Tuning a minibinder against an Immunity protein 63 domain

The target was a bacterial Immunity protein 63 domain-containing protein: MNSHSLSEIKREIEQIGRRLGCPRNCLPTFGFSEDFGCPHIEVNASGLHYVVVERGVELERKTTHDLNDLLYIVFEAVTFSMAGDYELKHRIPGQDSRRILFRRQLELLGSVDADWVTRLRQDQHKILACNPFNDGVESAR

The starting binder had 63 residues: SIERMIRFGLKNLVGYGSIFNLFIDEYYKLETDEEKKEFVKSFVEKYKDEIKGIEKYFPFFLE

Predicted structure:
């Protein structure tokens, strides 16, 4: 039995989105799927779900019973997209784009929640442990 | 929009370092949705042996 309604979660996500100044199309939909690989939120007896659907098929489903965990999942994705847009405008030729992207993502998420920044650093570190920054990779034109 | 549809793929590709960098370097130089879709199809075919399941990252782009 979860203690959070879909309406409550929607209001919380929208409030945080306004604090970030995120584009409207970066937020998930609530209780329904737009399909097209876009995320949506479901709430039921099994928990709180972050779901990505393509042509009626679920590509991803992340389930939690903790609202804070759900909000992190949402805003990690939102800040990733915002940081990607930022990186495109501030590209340094020859530099691994993840340097600007990851730093900006931490900055954006830190404007919302300091504990989420700690978690995001750990998630980024896991990625970099497997694929360290690599500057100077030639573009495949 | 196509720009919303690419987000899932980008998040899944970010863990692949130089392959991710090559993708975004080329994808965002393209002007039309048709060019972008064709690029994604070619990219998936090129890296399918190196990134198992890459076709699931870009579902709308492969039709």
């Amino acid at each position: 039995m979860n203690s959070h309604s879909l309406s409550e979660i929607k209001r919380e996500i929208e409030q945080i989105g306004r604090r970030l100044g995120c584009p409207r199309n970066c937020l998930p939909t609530f209780g329904f799927s737009e399909d097209f690989g876009c995320p949506h939120i479901e709430v039921n007896a099994s928990g709180l779900h972050y779901v990505v659907v393509e042509r009626g098929v679920e590509l991803e489903r992340k389930t939690t019973h903790d609202l804070n965990d759900l909000l992190y999942i949402v805003f990690e994705a939102v800040t990733f997209s915002m940081a990607g847009d930022y990186e495109l405008k501030h590209r340094i030729p020859g530099q691994d784009s993840r340097r600007i992207l990851f730093r900006r993502q931490l900055e954006l998420l830190g404007s919302v929640d300091a504990d989420w920044v700690t978690r995001l650093r750990q998630d980024q570190h896991k990625i970099l442990a497997c694929n360290p920054f690599n500057d100077g990779v030639e573009s495949a034109r | 929009s196509i720009e919303r549809m690419i987000r899932f793929g980008l998040k899944n590709l970010v863990g692949y370092g130089s392959i991710f960098n090559l993708f975004i370097d080329e994808y965002y130089k393209l002007e039309t949705d048709e060019e972008k879709k064709e690029f994604v199809k070619s990219f998936v075919e090129k890296y399918k042996d190196e990134i198992k399941g890459i076709e699931k990252y870009f579902p709308f782009f492969l039709e």

The site combined hydrophobic target residues, including Val52, Leu59, Phe80 and Phe102, with charged ones such as Glu60, Glu76, Arg91 and Asp96. The binder met it mainly through helices 1, 2 and 4. All structures and binding outcomes here were computed, and none was measured. Each mutant was built on and compared with the incumbent, the best design so far, and its edits were carried forward only where stated.

1. Binder Pro59 to Ser changed a helix 4 residue lying against target Glu54 and Leu59, while Glu63 to Gln neutralized a loop residue salt-bridged to target Arg55. Given these edits, the binder was predicted to bind better, and the mutant became the incumbent. Ser59 kept the contact with target Glu54, and Gln63 hydrogen-bonded to target Arg55. A neutral partner apparently sufficed there, though neither edit could be credited alone.

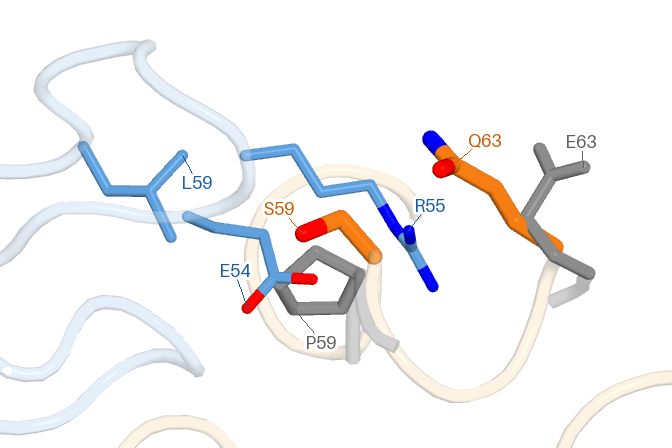
Pro59 to Ser and Glu63 to Gln near target Glu54, Arg55 and Leu59, with old side chains gray, new ones orange and target residues blue. The close-ups each come from a single predicted structure, whose polar contacts are dashed; the text follows the consensus of the predictions, so the two can differ.

2. Lys11 to Ala in helix 1 and Asp25 to Lys in helix 2 replaced the salt-bridge partners of target Glu76 and Arg91. Per the model, affinity probably did not change. Ala11 still touched target Phe80, and Lys25 hydrogen-bonded to the backbone of target Gln95. The bridges were perhaps dispensable, or offset by new contacts.

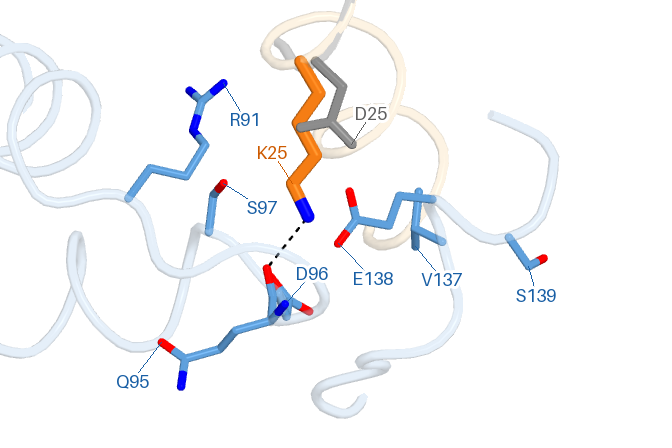
Asp25 to Lys near target Arg91, Gln95 and Ser97.

3. Arg4 to Gln and Lys11 to Glu changed helix 1 residues paired with target Glu34 and Glu76. With these edits, affinity was expected to decrease. Both salt bridges vanished, although Glu11 still rested against target Ala77 and Phe80. Since alanine had been tolerated there, placing an acid near target Glu76 may have contributed.

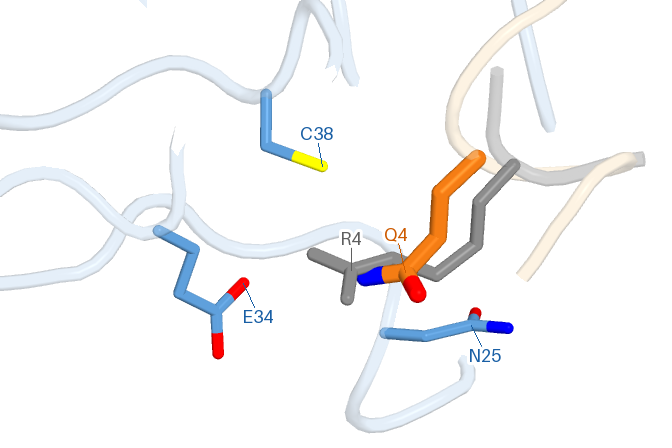
Arg4 to Gln near target Asn25, Glu34 and Cys38.

4. Leu10 to Tyr changed a helix 1 residue that grazed target Phe80, and Phe20 to Trp enlarged a helix 2 ring seated against target Phe80, Arg98 and Leu101. The prediction read as a probable loss in affinity. Both new rings made contact, but binder Arg7 lost its hydrogen bonds to target Asn25, suggesting that added bulk disturbed the fit elsewhere.

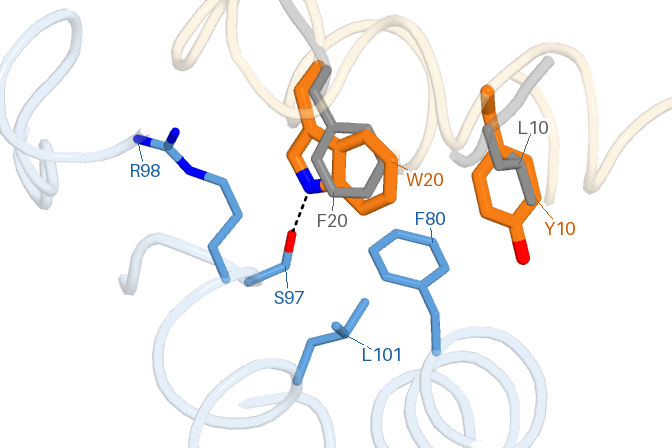
Phe20 to Trp and Leu10 to Tyr near target Phe80, Ser97, Arg98 and Leu101.

5. In helix 1, Arg7 to Lys replaced a hydrogen-bond partner of target Asn25, and Phe8 to Tyr altered a ring touching target Val52, Leu59 and Glu60. So edited, the binder was predicted to bind about as well. Lys7 reached target Ser81 and Asp85, while Tyr8 stayed on target Val52 and Leu59. Conserving the charge and the ring probably allowed comparable interactions.

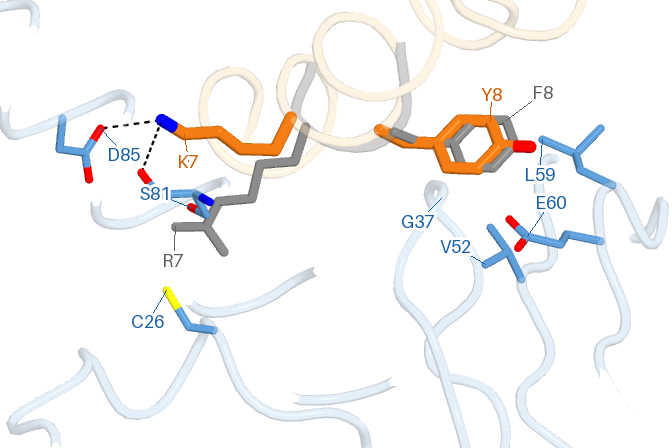
Phe8 to Tyr and Arg7 to Lys near target Val52, Leu59, Ser81 and Asp85.

6. Val14 to Ile enlarged a helix 1 residue nestled among target Phe80, Arg98 and Phe102, and Tyr28 to Arg replaced a helix 2 contact with target Leu88. Per the model, affinity probably fell sharply. Ile14 kept the same neighbors, while Arg28 sat close to target Arg91. Repulsion between the arginines, crowding around isoleucine, or both could have been responsible.

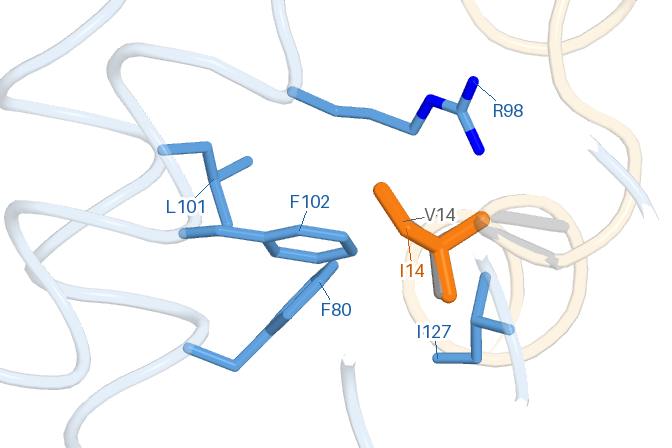
Val14 to Ile near target Phe80, Arg98 and Phe102.

7. Lys56 to Met changed a helix 4 residue resting on target Leu59. With this single edit, affinity was expected to drop steeply. Met56 only skimmed that leucine, and binder Arg7 traded its bonds to target Asn25 for a bridge to target Asp85. Lysine may have helped position the binder, though the contacts hardly explained so large an effect.

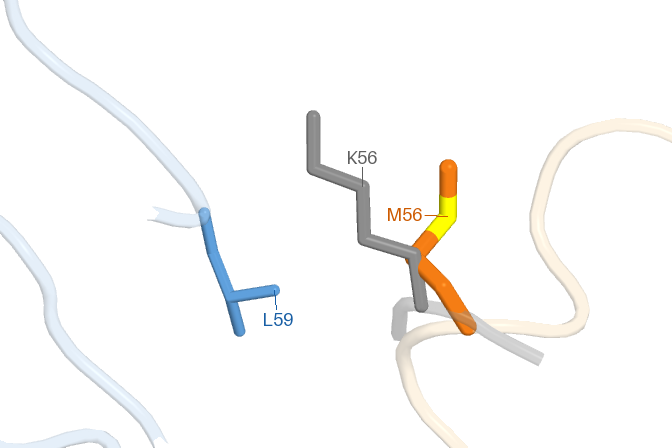
Lys56 to Met beside target Leu59.

8. Phe20 to Ile replaced the ring against target Phe80, Arg98 and Leu101, and Asn21 to Gln lengthened its neighbor, which hydrogen-bonded to target Asp96 and Ser97. The computed verdict was a large loss in affinity. Ile20 made no lasting contact, and Gln21 held target Ser97 but not Asp96. Both positions probably depended on side-chain reach.

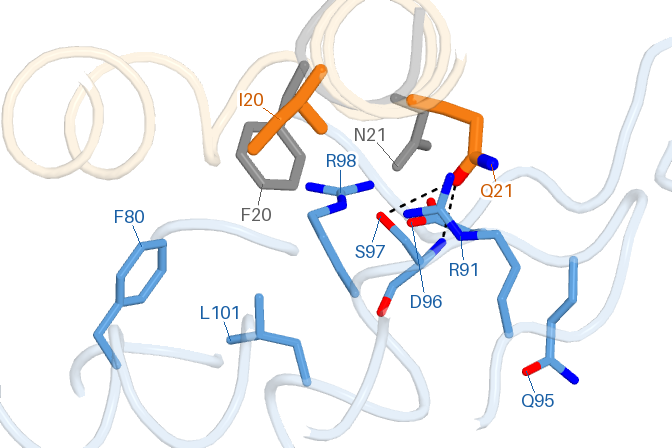
Asn21 to Gln and Phe20 to Ile near target Phe80, Asp96, Ser97 and Arg98.

9. Phe8 to Trp enlarged the ring on target Val52, Leu59 and Glu60, and Ser18 to Asn changed a helix 2 residue that brushed target Asn134. Given both, the binder was predicted to bind better, making this the incumbent. Trp8 kept its neighbors and hydrogen-bonded to target Glu60, which phenylalanine's ring cannot do. Asn18 met target Val137, so either edit could have helped.

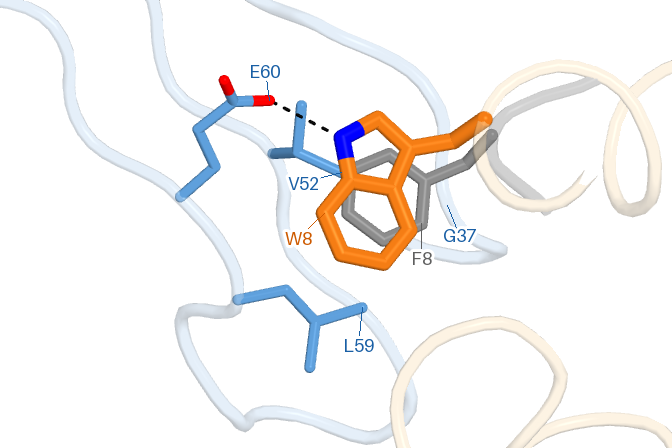
Phe8 to Trp near target Val52, Leu59 and Glu60.

10. Asn21 to Lys replaced the amide bonded to target Asp96 and Ser97, and Gln63 to Tyr changed a residue by then scarcely reaching target Arg55. Per the model, affinity probably dropped greatly. Tyr63 lay against that arginine, but Lys21 touched target Asp96 without the former hydrogen bonds. Opposite charge seemed a poor substitute for well-placed bonds.

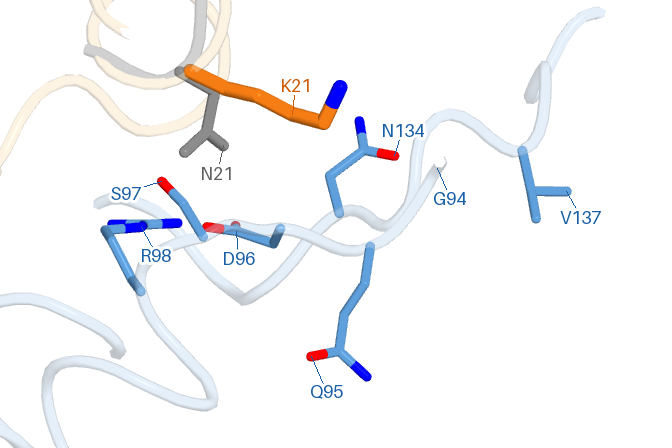
Asn21 to Lys near target Asp96, Ser97 and Val137.

11. Ile2 to Leu in helix 1 and Phe39 to Tyr in helix 3 changed residues without a persistent target partner. With these edits, affinity was expected to stay put. Neither replacement engaged the target, which probably explained why these conservative swaps mattered little.

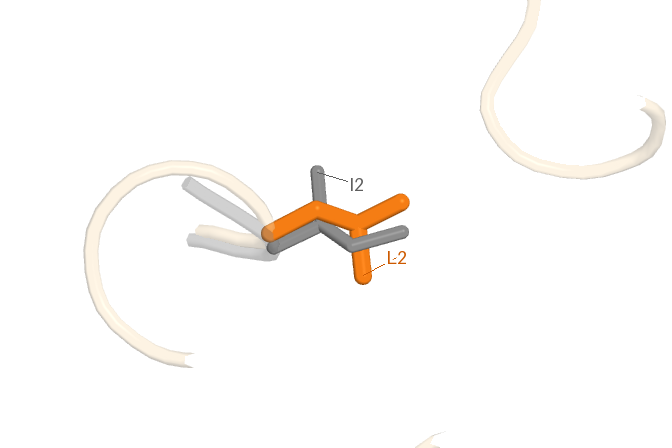
Ile2 to Leu, with no target residue close enough to draw.

12. Leu10 to Phe changed the residue grazing target Phe80, and Asp25 to Met replaced the acid bridged to target Arg91. The prediction pointed to a large loss in affinity. Each new side chain only brushed the old partner. The salt bridge had apparently gone without adequate compensation, though a ring at binder position 10 may also have been costly.

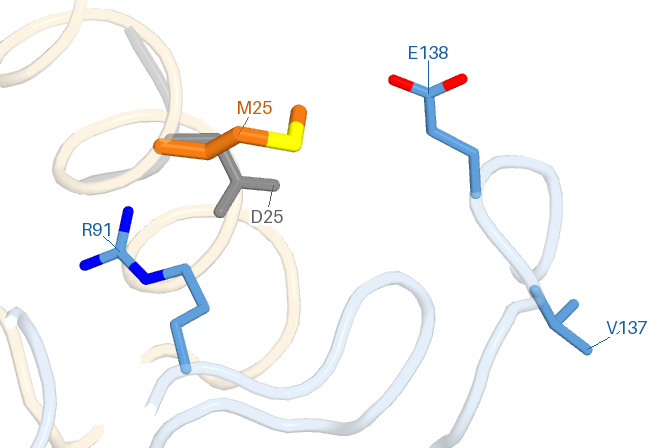
Asp25 to Met near target Arg91, Val137 and Glu138.

13. Arg4 to Pro replaced a side chain touching target Asn25 and Cys38 and bridged to target Glu34. Given proline, the binder was predicted to bind much as before. Pro4 kept only the contact with target Asn25. The bridge seemed expendable, and proline is often tolerated near a helix's start.

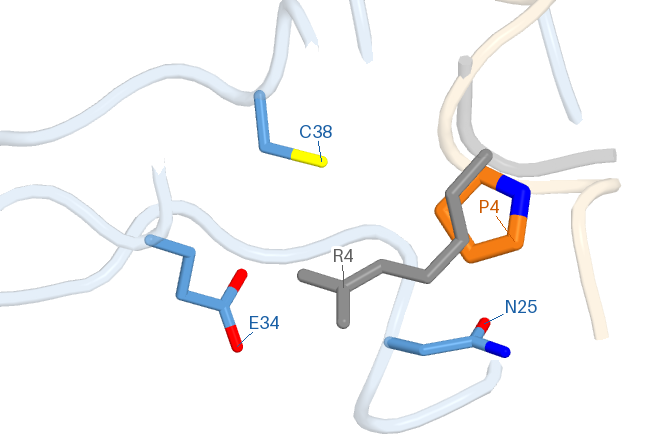
Arg4 to Pro near target Asn25, Glu34 and Cys38.

14. Arg7 to His changed the partner of target Asn25 and Cys26, and Asn21 to Ala shortened the partner of target Asp96 and Ser97. Per the model, affinity probably fell far below the incumbent's. His7 hydrogen-bonded to target Ser81 instead, while Ala21 made only glancing contacts. Losing the original hydrogen bonds at either position plausibly contributed.

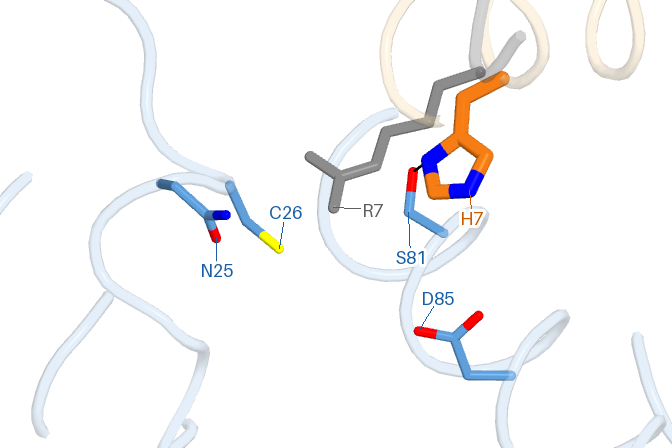
Arg7 to His near target Asn25, Cys26, Ser81 and Asp85.

15. Arg7 to Gln and Lys11 to Tyr neutralized the residues bonded to target Asn25 and Glu76. With this pair, affinity was expected to decrease. Gln7 hydrogen-bonded to target Ser81 and Tyr11 to target Glu76, but binder Trp8 and Lys56 lost their bonds to target Glu60 and Leu59. Those losses perhaps outweighed the new bonds.

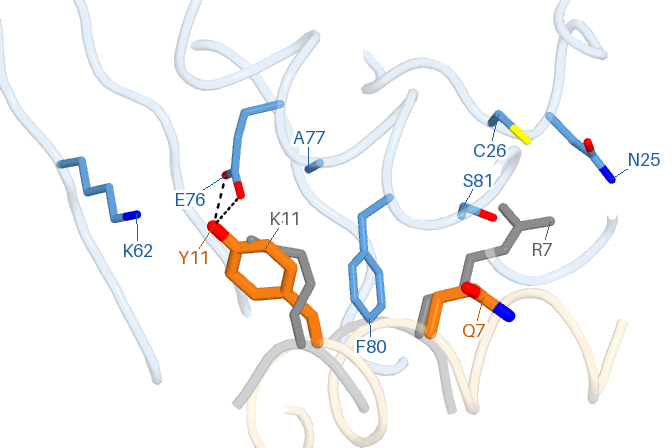
Lys11 to Tyr and Arg7 to Gln near target Asn25, Glu76, Phe80 and Ser81.

16. Gly17 to Thr changed a loop residue lightly touching target Arg98 and Asn131, and Leu22 to Gln changed a helix 2 residue skimming target Val137 and Ser139. The computed reading was a large loss in affinity. Thr17 pressed against target Arg98, Gln22 had no stable partner, and the binder shifted on the target. The loop may have needed glycine's small size or flexibility.

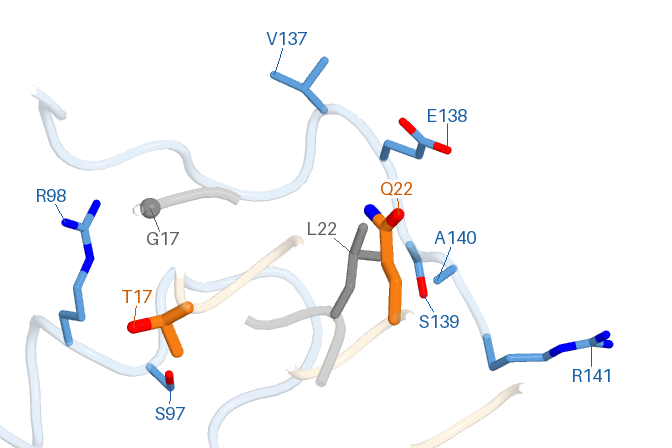
Leu22 to Gln and Gly17 to Thr near target Arg98, Val137 and Ser139.

17. Asp25 to Trp replaced the salt-bridge partner of target Arg91. Given this edit alone, the binder was predicted to bind better, and the mutant became the incumbent. Trp25 lay against target Arg91 and Ser139 and hydrogen-bonded to target Ser97, whose side chain lost its bond to binder Asn21. The indole probably offered a combination of broad surface and hydrogen bonding that lysine and methionine had lacked.

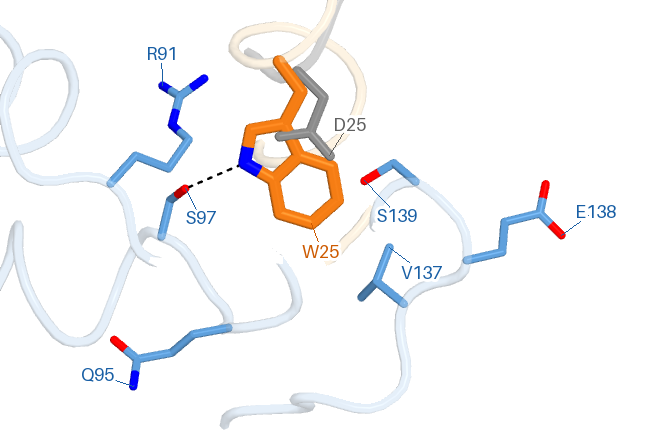
Asp25 to Trp near target Arg91, Ser97 and Ser139.

The best design carried Phe8 to Trp, Ser18 to Asn, Asp25 to Trp, Pro59 to Ser and Glu63 to Gln, and was predicted to bind far better than the start: SIERMIRWGLKNLVGYGNIFNLFIWEYYKLETDEEKKEFVKSFVEKYKDEIKGIEKYFSFFLQ

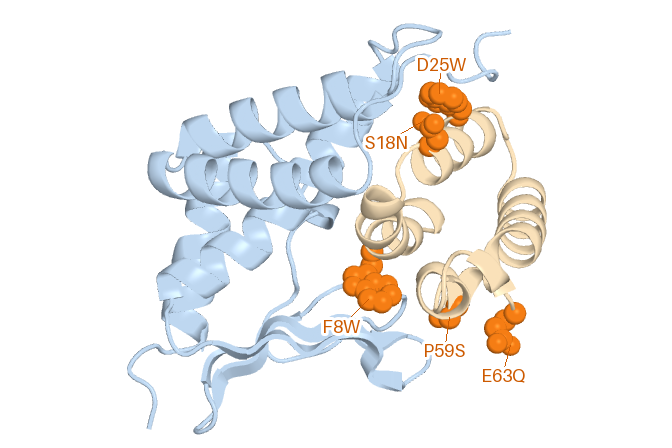
The final complex, with the target pale blue, the binder pale orange and side chains differing from the start as orange spheres.

The predictions favored a binder with tryptophan at position 8 against target Val52, Leu59 and Glu60, and another at 25 against target Arg91 and Ser97. Only the latter's gain was isolated. Binder Val14 and Phe20 covered the patch around target Phe80 and Arg98, where mutants that resized them fared poorly.

For polar contacts, the predictions favored binder Asn21 facing target Asp96, Lys56 beside target Leu59, and a positive side chain at binder position 7. Binder position 11 accepted lysine or alanine, position 4 did not need its charge, and neutral polar residues suited 18, 59 and 63. The clearest thing to avoid was methionine at binder position 56. Paired edits also cautioned against rings at 10, glutamate or tyrosine at 11, arginine at 28, and replacing binder Gly17, Asn21 or Leu22.